# Fitting a minibinder to an arginine-rich site on YlxR

An arginine sits between two glycines in a loop of our target, a YlxR family protein from Aeromicrobium. More arginines line the site's strands and helices, and a 91-residue minibinder meets them with two helices.

Target sequence: MAVLRTCIGCRSRADKTTLVRLVATGGPSAWVVTPDERGSLPGRGAHLHPDPRCLEQARRRRAFGRALRVEGPLDTGPLDALAETWNSPE

Starting binder: SYSKKEKKLYQEYQDQIQDGSVQALIMMEDDPDLPKGDMAELDRLYDLIKAAIASGDASEKYVKKLFKKYMKAFKKMEKKYKKLEKKKANQ

A model of the two together, with the target as the first chain:
Amino acid sequence: MAVLRTCIGCRSRADKTTLVRLVATGGPSAWVVTPDERGSLPGRGAHLHPDPRCLEQARRRRAFGRALRVEGPLDTGPLDALAETWNSPE
Amino acid sequence: SYSKKEKKLYQEYQDQIQDGSVQALIMMEDDPDLPKGDMAELDRLYDLIKAAIASGDASEKYVKKLFKKYMKAFKKMEKKYKKLEKKKANQ
């Protein structure tokens, strides 16, 4: 049976292997949303489709802070770098 | 400190309750008539599990017990949500 997780962007359920696991690293003055491609980083994970549309939806809704349960400044810049590697479907 | 096995297990528990809390928020957004008490119970259990794991010496038995309570509370809320959504689809 596939293990399902919720994409915090589009809110759809998907196979966890098709999603990017994200963790918050740093601390209250400078949280960073950090992709965890190996699944080895400690802490609580949230999940996102590797799709620029899901990234934008999560940003617009300010979903990262709520989903990762962190408060204060939150840098999503590492996701922009990662998103450059994502292919657009045609 | 936790063993390698415990770290992996507790990380999986934390990931699952994180995902469950995201789903619960979505359910409340979809159906504001869902009982606030169900959401509050999930939040309480989430915080207890996080605190227990953060203590650095929580027994596996205790963490598993709390995790099972969380999953039971989540399924109870999910069942109510599915009933409400089914009624709306039949209207």

That loop arginine, target R44, lies against Y46 and K50 of binder helix 2, while binder helix 1 runs past target R5, T6, R11 and R13. Every structure and binding outcome here is a computer prediction, not a measurement. Each mutant changes one binder residue in the incumbent, the best design so far, and is judged against it.

## Q23T

Q: Is predicted binding lost with Q23T?

A: Yes, it declines. Binder Q23, in helix 1, rests against target R13. Shorter, branched threonine may fall short, but the mutant's placement is too uncertain to tell.

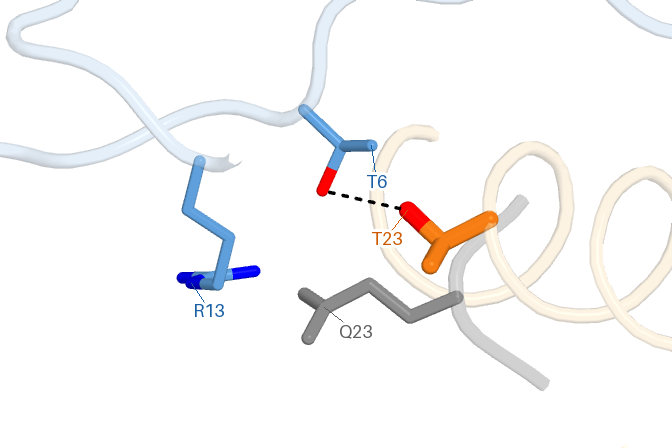
Q23T near target T6 and R13, with the old side chain gray, the new one orange and target residues blue. Only one of the repeated predictions is pictured each time, with dashes for its possible hydrogen bonds; the text goes by what most predictions agree on, which may be fewer bonds.

## I26V

Q: Is modelled binding worse or better with I26V?

A: Worse. Binder I26, in helix 1, leans on target R11. Valine is a carbon smaller and perhaps covers too little surface, though no reliable pose emerges to confirm this.

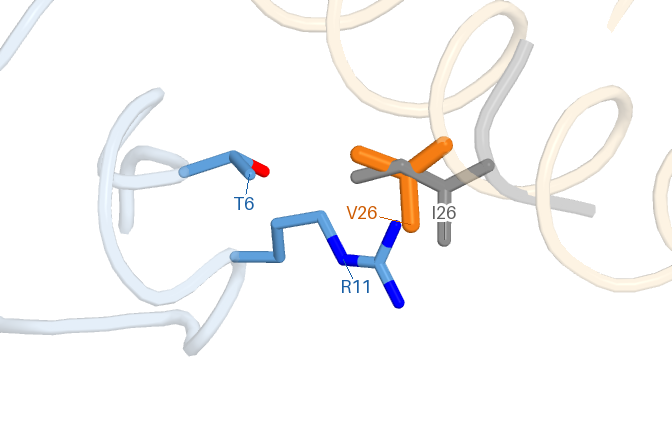
I26V beside target T6 and R11.

## D19N

Q: Would you estimate that D19N strengthens, weakens or preserves binding?

A: Weakens, by this estimate. In helix 1, binder D19 touches target R5, hydrogen-bonds to target T6's side chain and backbone, and forms a salt bridge with target R13. The mutant cannot be placed confidently. Asparagine is similar in size but neutral, suggesting that the charge matters.

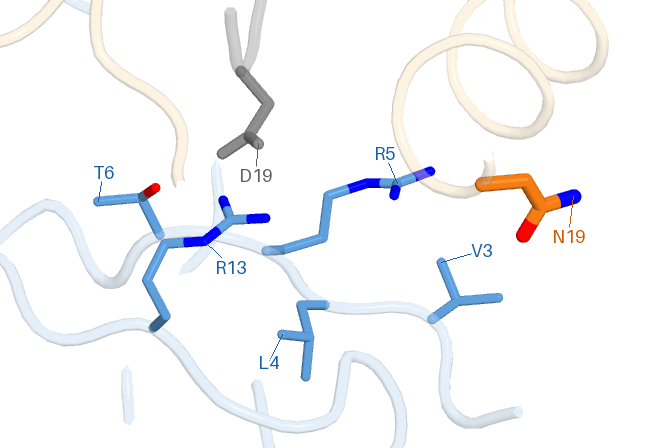
D19N laid onto the earlier pose, near target R5, T6 and R13.

## Y46N

Q: Does Y46N cost us predicted binding?

A: Yes, it falls. Binder Y46, in helix 2, hydrogen-bonds to target R44 and lies against both it and target R69. Asparagine leaves the pose uncertain, plausibly because these arginines lose a broad ring to rest on.

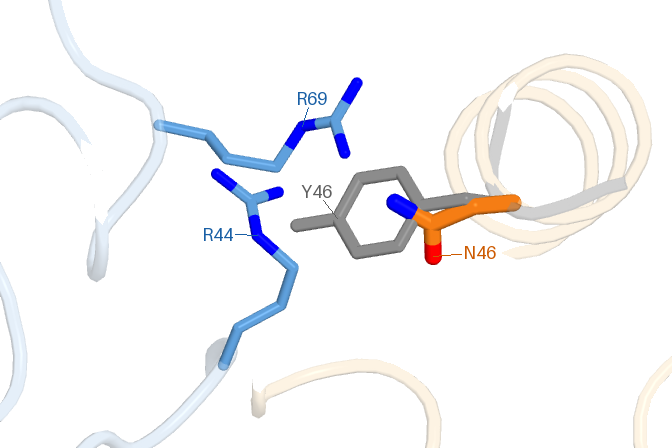
Y46N laid onto the earlier pose, near target R44 and R69.

## I26F

Q: Should we expect worse or better binding with I26F?

A: Better, in the prediction. Where isoleucine meets only target R11, phenylalanine also reaches target T6 and I8, and binder E29 gains a salt bridge to target R61. Together with valine's result, this suggests that position 26 rewards bulk. I26F is carried forward.

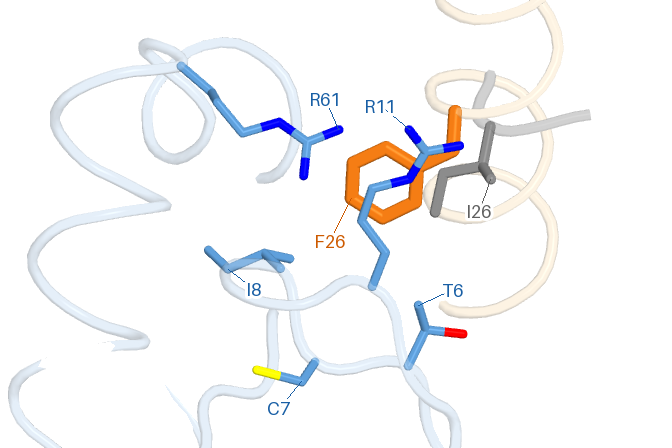
I26F among target T6, I8, R11 and R61.

## E29Q

Q: What is your estimate: does E29Q strengthen, weaken or preserve binding?

A: Weakens, as computed. Binder E29, in helix 1, forms salt bridges with target R11, R61 and R66. Glutamine manages only a hydrogen bond to that R11, so a neutral amide seems a poor substitute in this positive cluster.

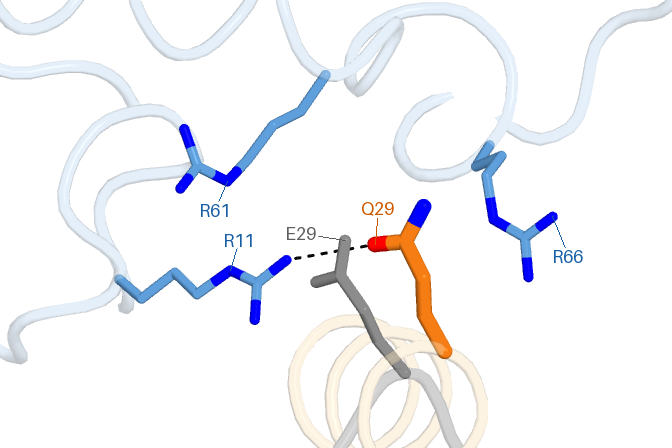
E29Q with target R11, R61 and R66.

## K50E

Q: Is computed binding lost with K50E?

A: No, it's gained. Binder K50, in helix 2, only grazes target G43 and R44, whereas glutamate forms a salt bridge with that arginine. Replacing a like charge with an opposite one probably explains the gain. The incumbent now carries I26F and K50E.

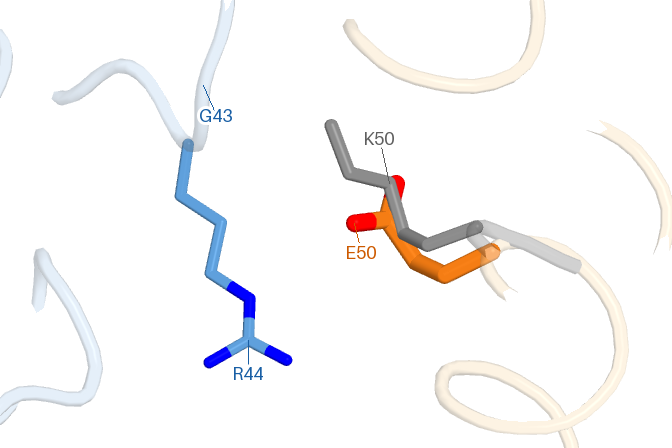
K50E beside target G43 and R44.

## V22A

Q: Is predicted binding worse or better with V22A?

A: Worse. Binder V22, in helix 1, nestles against target T6 and A67; alanine merely brushes target I8. Binder D15 and Q23 gain contacts, but binder Q18 loses its hydrogen bond and E50 its salt bridge. Valine's nonpolar bulk may help seat the helix.

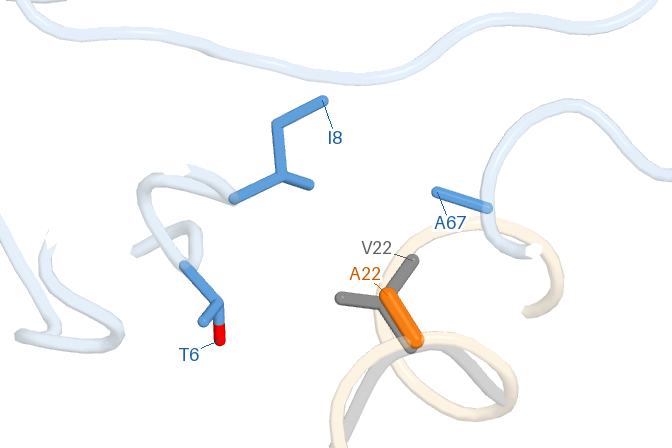
V22A among target T6, I8 and A67.

## Q23H

Q: Would you expect Q23H to strengthen, weaken or preserve binding?

A: Weakens, by this estimate. Histidine retains glutamine's contact with target R13 and adds a hydrogen bond to target T6. These contacts do not explain the decline.

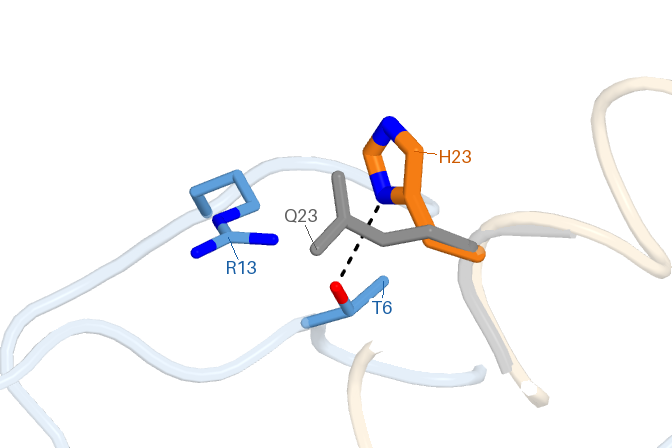
Q23H near target T6 and R13.

## Q18E

Q: Do we lose modelled binding with Q18E?

A: No, we gain it. Binder Q18, in helix 1, touches target R44 and hydrogen-bonds to target A67's backbone. Glutamate instead pairs with target R21 and settles against target G45, hydrogen-bonding to its backbone. Binder D15 also gains a salt bridge to target K16, and binder V22 reaches target I8. Another acid apparently suits this basic surface, and Q18E joins the incumbent.

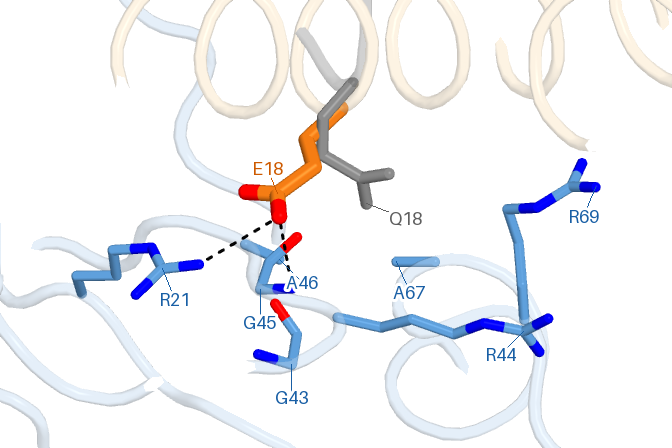
Q18E with target R21, R44, G45 and A67.

## D15R

Q: By your best estimate, does D15R strengthen, weaken or preserve binding?

A: Weakens it greatly, by this prediction. Binder D15, in helix 1, has a salt bridge with target K16. Arginine yields no dependable pose, and repulsion between positive charges is a likely reason.

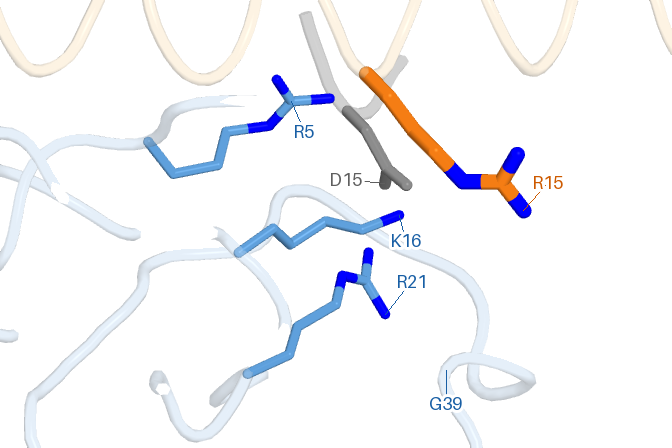
D15R near target R5, K16 and R21.

## Q16I

Q: Is predicted binding lost with Q16I?

A: No, it improves. Binder Q16, in helix 1, scarcely reaches target R5, and isoleucine makes no lasting target contact, so any benefit seems indirect. Binder D15 now touches target V3, and target R5 gains a hydrogen bond with binder D15's backbone and a salt bridge with binder E18. Binder V22 and Q23 lose packing, however, leaving the cause unclear. Q16I is kept.

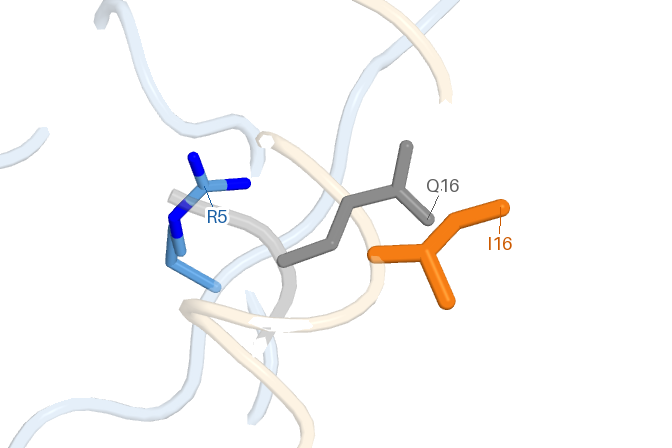
Q16I beside target R5.

## D47E

Q: Is computed binding worse or better with D47E?

A: Far worse. Binder D47, in helix 2, forms a salt bridge with target R44, which glutamate hardly touches. Binder D15, E18 and S21 also lose contacts, although E29 gains one. The charge is unchanged, so the extra length probably spoils the fit.

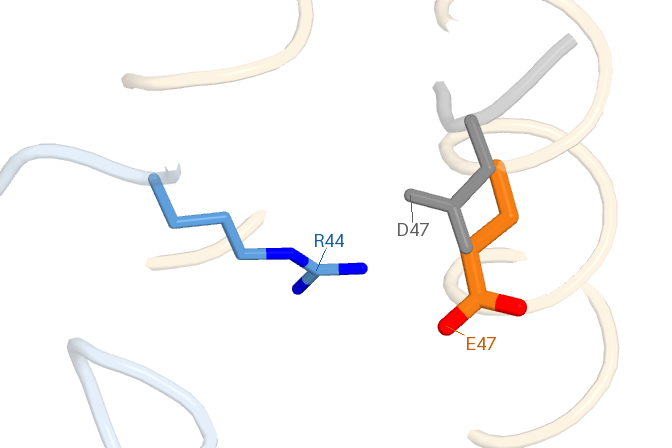
D47E beside target R44.

## D30Y

Q: Would you guess that D30Y strengthens, weakens or preserves binding?

A: Weakens it sharply, by this estimate. Binder D30, in helix 1, forms a salt bridge with target R11; tyrosine only rests against it. Binder E29 picks up that arginine, but binder D15 loses its hold on target V3 and R5. Packing apparently cannot replace the charge here.

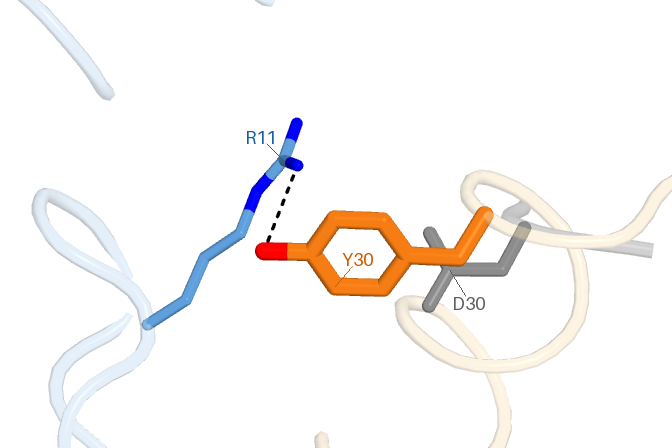
D30Y next to target R11.

## Y46R

Q: Is modelled binding lost with Y46R?

A: Yes, it drops steeply. Binder Y46 lies against target R44, and its replacement leaves no trustworthy pose. As with asparagine, the missing ring may be responsible, perhaps compounded here by charge repulsion.

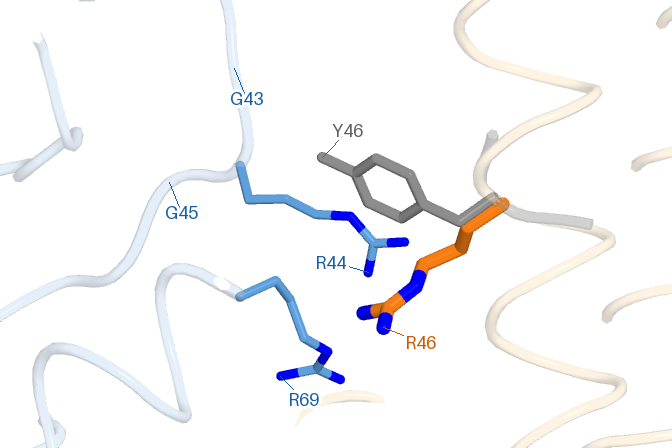
Y46R laid onto the earlier pose, near target R44 and R69.

## L25D

Q: Does predicted binding get worse or better with L25D?

A: Worse. Binder L25, in helix 1, sits against target R66 and A67. Aspartate keeps the former contact and adds a salt bridge to target R69, while binder D15 loses contacts with target V3 and R5. The new charge pair seems insufficient to repay these losses and leucine's nonpolar packing.

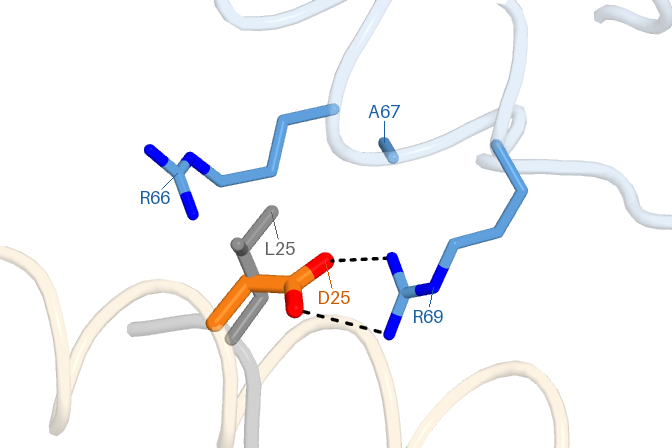
L25D among target R66, A67 and R69.

## The design with Q16I, Q18E, I26F and K50E

The best design carries these four mutations. It has a confidently modelled interface and is predicted to bind far better than the start.

Final binder: SYSKKEKKLYQEYQDIIEDGSVQALFMMEDDPDLPKGDMAELDRLYDLIEAAIASGDASEKYVKKLFKKYMKAFKKMEKKYKKLEKKKANQ

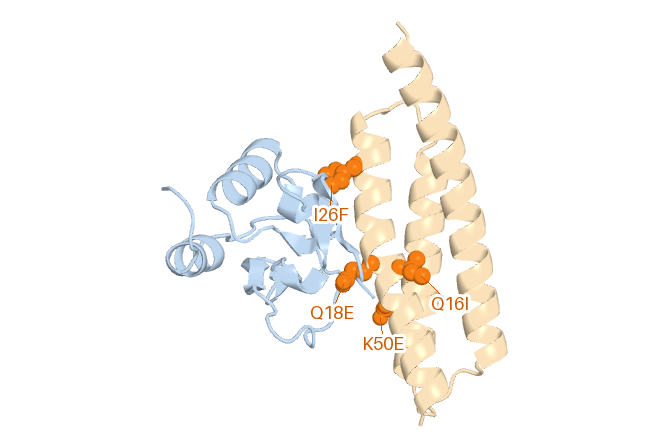
The final complex, with the target pale blue, the binder pale orange and side chains that differ from the start as orange spheres.

## What this target wants

The predictions favor acids facing the target's positive charges: binder D15, E18, D19, E29 and D30 on helix 1, and D43 (never varied) and D47 on helix 2. They prefer aspartate to glutamate at binder position 47. They also favor binder E50 and I16, although neither makes a steady target contact in the final model.

Between the charges, the predictions favor nonpolar bulk at binder V22 and L25, and aromatic rings at F26 and Y46. They argue against shrinking these side chains, neutralizing the acids, trading binder Q23 for threonine or histidine, or adding arginine opposite the target's own basic residues.